Minibinder variants against a Lactobacillaceae NADH:flavin oxidoreductase

The target is the NADH:flavin oxidoreductase/NADH oxidase N-terminal domain-containing protein from Lactobacillaceae.

Target sequence: MTNYNKLFEPITLGNGVQVRNRFMLAPMCDDSADHGQVINQQVTYMEPRANYVGIADTGYAYVNDSGIQVDGQLSAAHDSDIPGLTKLAKVMKKGGAKAILQLSHAGRDSGASNANGERVYAPSKMDFPWLNYEVDEMTEADIEQVISDFKTATHRAIKAGFDGIEIHNCNHDLLQQFFSAISNHRTDQWGGSLEKRMAFPLAVQKAVKEAITESGKHDFIFGWRISPEEKHSNQVGYDVDNMLAQTKRVFDSGIDYLNISLNLSADYSNSSRPSYDVQVKGTTQSFPDYFQKVVGNYQSTLVVTY

Starting minibinder: MDGIVGLAVSSPEILERTRQLLKALLKEIMRQYRETGDMKVKAQIDYIRKRMAGLDIDPDEVTREVEAEL

The predicted pose of the binder on its target:
Amino acid sequence: MTNYNKLFEPITLGNGVQVRNRFMLAPMCDDSADHGQVINQQVTYMEPRANYVGIADTGYAYVNDSGIQVDGQLSAAHDSDIPGLTKLAKVMKKGGAKAILQLSHAGRDSGASNANGERVYAPSKMDFPWLNYEVDEMTEADIEQVISDFKTATHRAIKAGFDGIEIHNCNHDLLQQFFSAISNHRTDQWGGSLEKRMAFPLAVQKAVKEAITESGKHDFIFGWRISPEEKHSNQVGYDVDNMLAQTKRVFDSGIDYLNISLNLSADYSNSSRPSYDVQVKGTTQSFPDYFQKVVGNYQSTLVVTY
Amino acid sequence: MDGIVGLAVSSPEILERTRQLLKALLKEIMRQYRETGDMKVKAQIDYIRKRMAGLDIDPDEVTREVEAEL
């Protein structure tokens, strides 16, 4: 018997911040921004949807001009975005929700960046048959720049008055591309073994945590959003235990909640979003139950999104 | 589950799963209201119906389905 009454009760996140109920408006791409900046349509979209939830997450906001997946995607990439982001955060908070800005980089899937004439890059150069543009392998300088861009975007979110940020480590985007053995064939410090494939996500986590610490805003919420596994038809990028290992590392370094994106697509061109109760292969546990043990050990909060 | 539930509407499939989650919640809360008459529980019904409307899910349609199943 599921006790749904608990959803109306407050919950306390890992950093001690109380959220008034246990509903989140889940992140979704909206395409209403104009060159990343104009958000009047986003304000109109968000206002009725953020009311009455405890926490609301934006559509993913890119951290630099090479990481734009779709036309109309929200930007966190430039200081000129702060006024619009400020208006958005204010609307999301109007009804009492905590406002979270989701930060992203689409890596190889940055088709809108390509259309704008920007370089598109990914951890490794390889065949991408679903893409119609060239993808560069990231240099050390590119990697360092993206890590810095996640940090500066976090500073912008703080300045704009968001209650927190969430890092997009899911849905085949750049952080997942580094973690996946399918898409990361690097032989330097950023690829190879499981430990080295964690290096980029952990570097992003560290840089974001530094921005939060530097701000002095101890109640700023730090979310981490993952896809639990990447199993394509006859290739495994990572399994659930691989992602569990990353999850433990990011909790050790300090995140306030884990958000599971149940995107278990069999390939890059499909999206499959199974129900909450789909079991981890070879077990009797659902994906949320599998991760709950780790989250519980850190006395933190699990968020599950479709 | 002892956490936070995400309400997503990003595709027809995802919207249908959110609809079924909210329907299950509404069914349980309506059962509790029938049993108790508690106005706090009645307010939760009102909240869930408003949540449906805000996500472009027809709360009257879902309420009729629940009533038929109780």

Every structure and binding outcome described here comes from computation, with no experimental measurement behind it.

For the first candidate, with E28W in the binder's first helix and I48L in its second, binding probably stays about the same. Neither it nor the starting design can be placed reliably on the target, so contacts offer no explanation. The start remains the current lead.

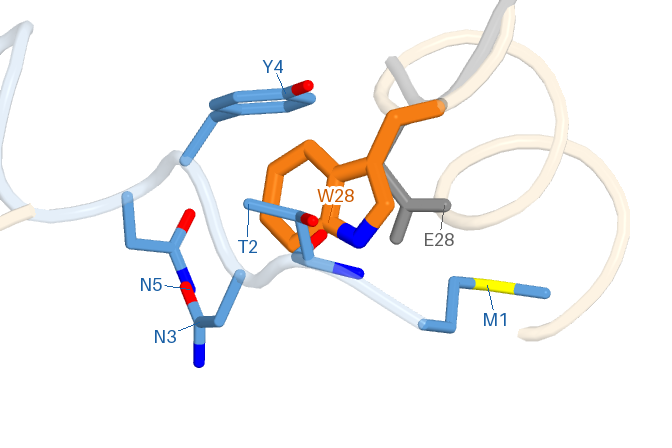
E28W beside target residues Met1 to Asn5, with the old side chain gray, the new one orange and the target's residues blue. Here and below, any dashes link polar atoms that lie close in one sampled model; a bond that most other predictions lack is treated as absent in the text.

With G6W in the binder's strand and R17F in its first helix, predicted binding falls. Both mutations add aromatic bulk, but the binding position is still uncertain and the cause cannot be traced. Neither is kept.

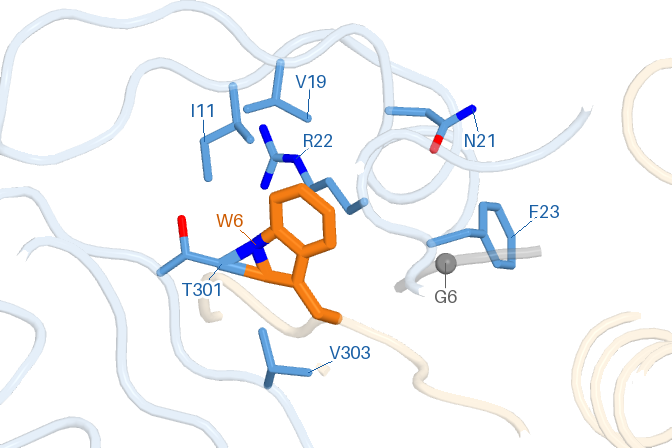
G6W near target Ile11, Arg22, Phe23 and Val303, with the old binder overlaid on the new pose.

If A8D and L25I go ahead, the current lead is expected to be far outperformed. The binder now has a defined position. Its Asp8, in the loop after the strand, rests against target Ala26 and Tyr306, while Ile25 in the first helix meets target Tyr4, Leu7 and Phe8. A branched hydrocarbon plausibly suits that hydrophobic helix face, though either mutation could account for the gain. This candidate becomes the current lead.

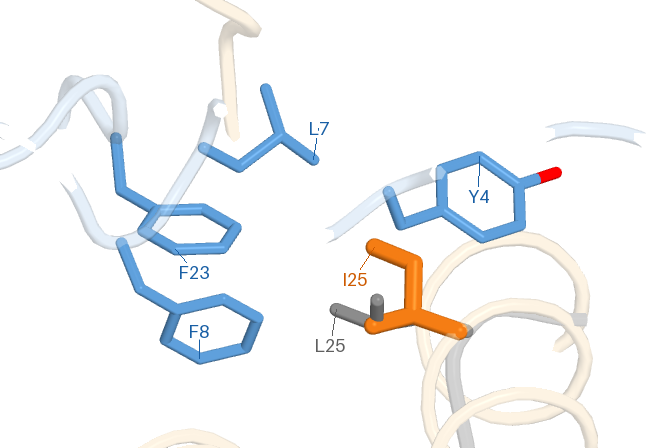
L25I with target Tyr4, Leu7, Phe8 and Phe23.

With I29L and I48L, one in each binder helix, modelled binding goes up. Binder Ile29 only grazes target Asn5 and Phe8, whereas Leu29 settles against Phe8. Binder Leu48 keeps its predecessor's contact with Phe8 but loses target Phe23, and binder Leu21 replaces Ile14 and Arg17 against target Tyr306. Leucine's branching may fit better around the Phe8 ring, but the mutations cannot be credited separately. Both are carried forward.

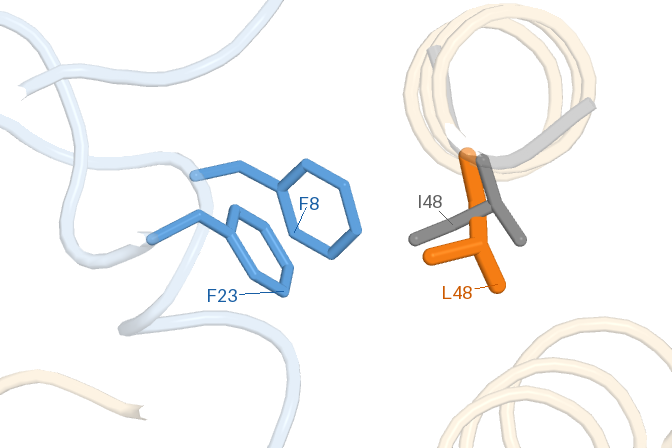
I48L with target Phe8 and Phe23.

For the M1Y and E28Y candidate, binding probably deteriorates sharply. The binder's first residue leaves target Thr2, Tyr4 and Leu7 for Pro288, Gln292, Leu302 and Val304. In the first helix, Tyr28 keeps glutamate's contact with target Tyr4 and adds hydrogen bonds to Asn3 and Asn5, but binder Gln32 and Gln44 lose theirs to Asn5. The new rings may displace more useful interactions than they supply, and the lead is unchanged.

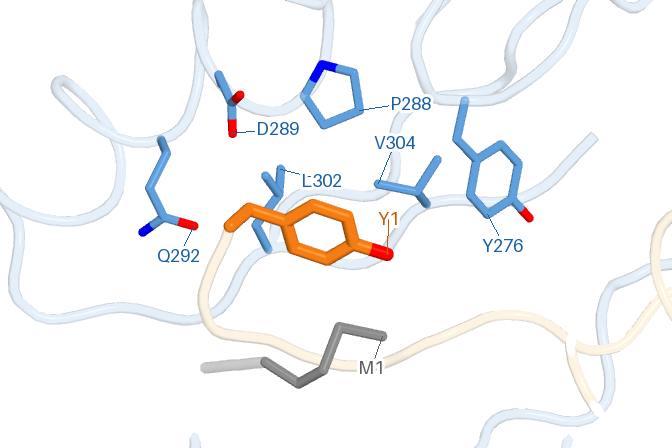
M1Y near target Pro288, Asp289, Gln292, Leu302 and Val304, with the old binder overlaid on the new pose.

If we introduce D2T and D8L, in the loops flanking the binder's strand, we can expect much looser binding. Binder position 2 only brushes the target either way. Leu8 retains aspartate's contacts with target Ala26 and Tyr306 and adds Thr305, while binder Ile4 loses target Ile55. The loops may prefer acidic side chains, although the contacts do not explain so large a drop. Both aspartates stay.

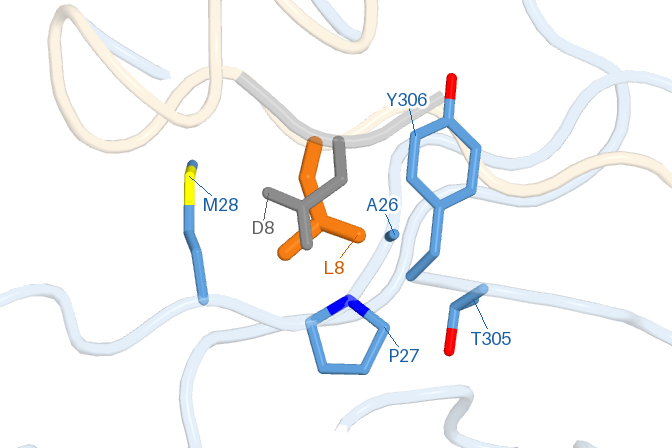
D8L with target Ala26, Pro27, Met28, Thr305 and Tyr306.

For the L48K candidate, binding probably becomes far weaker. Leu48, in the binder's second helix, lies against target Phe8; with lysine there, the complex no longer has a dependable arrangement. This lone mutation suggests that a charge is costly beside the aromatic patch, where it would have to shed water without compensation. Leucine is retained.

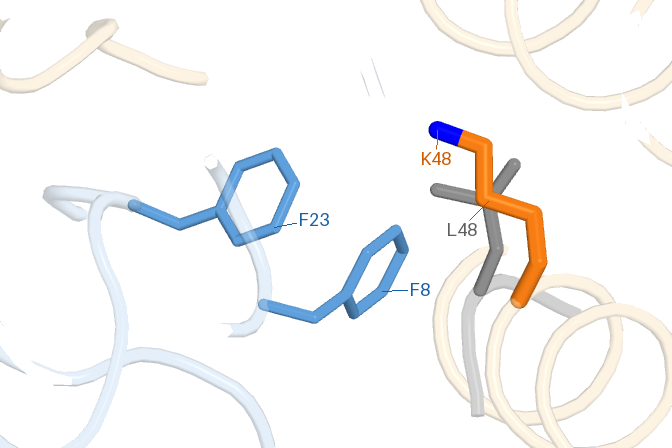
L48K with target Phe8 and Phe23.

With V5Y and Q32Y in place, computed binding falls steeply. On the binder's strand, Tyr5 preserves valine's contact with target Leu7 and its backbone hydrogen bonds to Arg22 and Met24, and also reaches Tyr276. In the first helix, Tyr32 gives up glutamine's hydrogen bond to target Asn5 and finds no lasting partner. Binder Leu48 and Lys50 also lose target Phe8 and Tyr52, respectively, suggesting a less well seated second helix. The candidate is set aside.

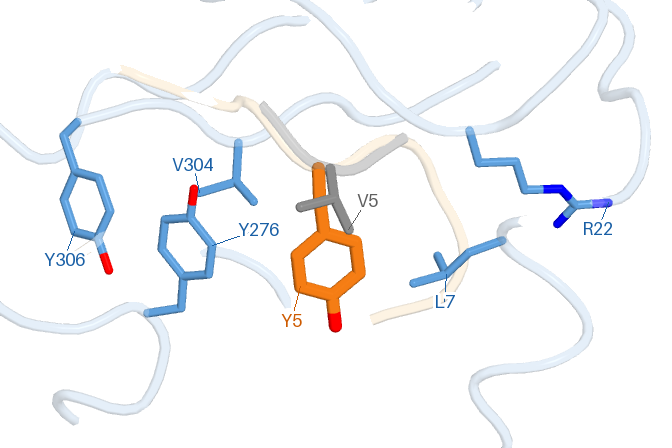
V5Y with target Leu7, Arg22, Tyr276, Val304 and Tyr306.

If V5Y is paired with Q32S instead, the current lead is predicted to remain much the better binder. Binder Tyr5 again keeps its backbone pairing and reaches target Tyr276. The short Ser32 makes no consistent contact, and target Asn5 loses its hydrogen bonds from binder positions 32 and 44. Both V5Y candidates enlarge position 5 and remove Gln32, so either change could be responsible. Neither mutation is adopted.

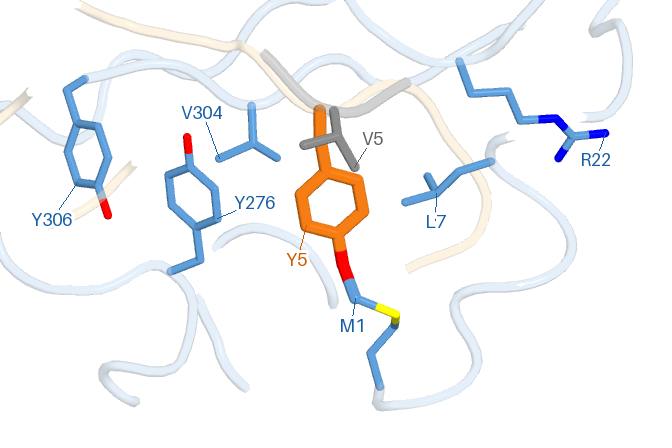
V5Y with target Met1, Leu7, Arg22 and Tyr276.

As far as predicted binding goes, combining Y47F and L48M in the second helix is detrimental. Binder Phe47 keeps tyrosine's contacts with target Phe8 and Tyr52 and adds Phe23, while Met48, like leucine, touches Phe8. Elsewhere some contacts form and others lapse, including binder Val5 with target Leu7 and binder Leu21 with target Tyr306. The missing hydroxyl or methionine's flexibility might matter, but the contacts give no clear cause. The lead stands.

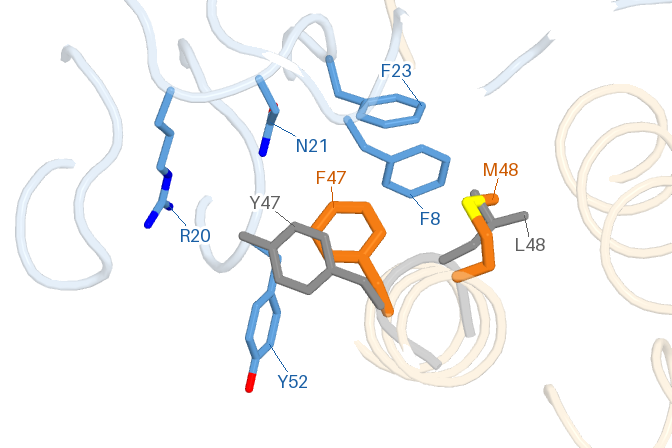
Y47F and L48M with target Phe8, Asn21, Phe23 and Tyr52.

If we introduce R51I, also in the second helix, the prediction is much tighter binding. Binder Arg51 leans on target Tyr52; isoleucine holds that contact and also engages target Phe23. A compact nonpolar side chain probably suits these rings better than a long, charged one. Here the gain belongs to a single mutation, which joins the current lead.

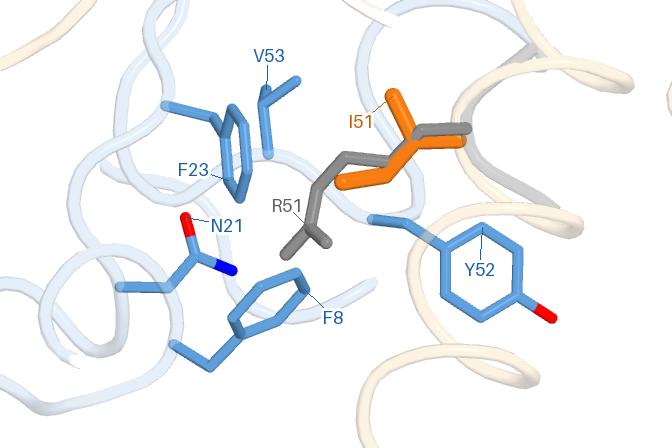
R51I with target Phe8, Asn21, Phe23, Tyr52 and Val53.

For the I4L and L48V candidate, binding probably persists about unchanged. On the binder's strand, Leu4 keeps most of isoleucine's packing but loses target Ile11 and Phe23, and binder positions 4 and 6 lose their backbone pairing with target Val304. The smaller Val48 touches target Phe8 but not Phe23, which Leu48 reaches in the current lead. A new hydrogen bond from binder Asp8 to the backbone of target Tyr306 may partly compensate. These conservative swaps appear tolerated, but are not kept.

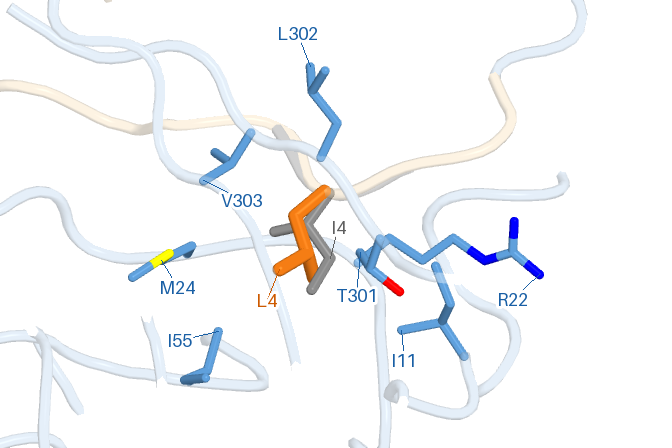
I4L with target Ile11, Arg22, Met24, Ile55, Thr301 and Val303.

With K50N and G54S in the second helix, modelled binding stays roughly level. Binder Asn50 lies against target Tyr52 as lysine does, and Ser54, like glycine, only skims target Pro48 and Arg49. Binder Asp56 gains a salt bridge to Arg49 without evident net benefit. Both mutated positions seem to accept small polar residues, and the lead stays as it is.

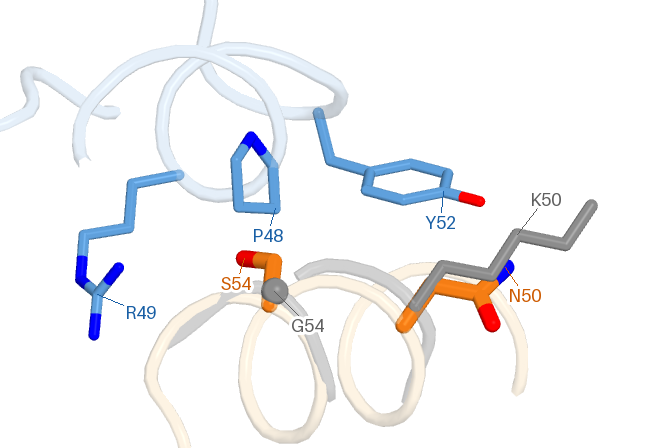
G54S and K50N with target Pro48, Arg49 and Tyr52.

If I4Y and Y47M go ahead, the current lead is expected to be the better binder. On the strand, Tyr4 of the binder keeps isoleucine's packing and adds target Val19, but loses its backbone bond to target Val304, a loss the I4L candidate tolerates. In the second helix, Met47 still touches target Phe8 and Tyr52 but lacks tyrosine's hydrogen bonds to Asn21 and the Tyr52 backbone. Those missing bonds, or crowding at binder position 4, could explain the decline. Both mutations are dropped.

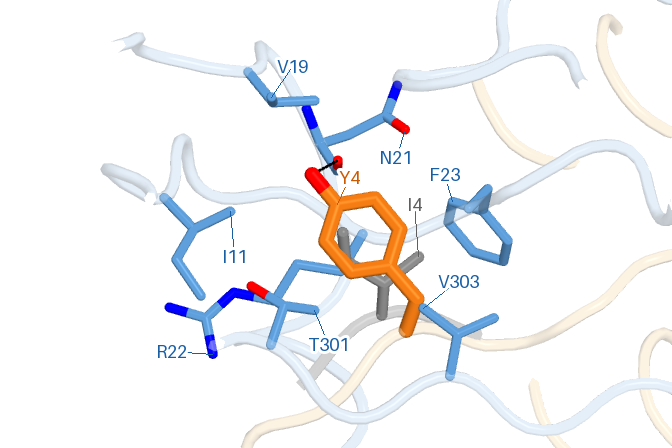
I4Y with target Ile11, Val19, Arg22, Phe23, Thr301 and Val303.

The best design overall carries A8D, L25I, I29L, I48L and R51I. It has a confidently modelled interface and is predicted to bind far better than the start.

Final sequence: MDGIVGLDVSSPEILERTRQLLKAILKELMRQYRETGDMKVKAQIDYLRKIMAGLDIDPDEVTREVEAEL

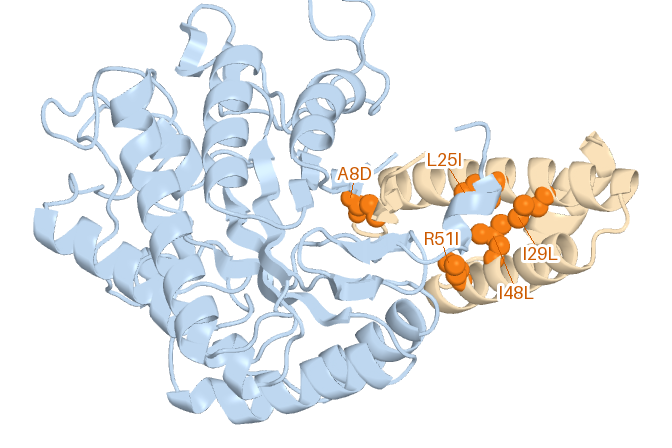
The whole final complex, with the target pale blue, the binder pale orange and side chains that differ from the start as orange spheres.

The predictions favor a binder whose strand, residues 4 to 7, pairs with the target backbone at Arg22, Met24, Ala26, Leu302 and Val304. Isoleucine or leucine suits binder position 4, with valine at 5 and aspartates in the flanking loops at 2 and 8. On the helices, they favor branched nonpolar side chains: binder Ile25 against target Tyr4 and Leu7, Leu29 and Leu48 against target Phe8, and Ile51 against target Phe23 and Tyr52. Polar groups complete the interface, with binder Gln32 and Gln44 hydrogen bonding to target Asn5, and binder Tyr47 to target Asn21 and the Tyr52 backbone.

The clearest thing to avoid is a long, positively charged side chain at binder position 48 or 51, each tested alone. On the weaker evidence of paired mutations, the predictions also disfavor adding large aromatics to the strand, replacing Gln32 or Tyr47, and removing both of the aspartates that flank the strand.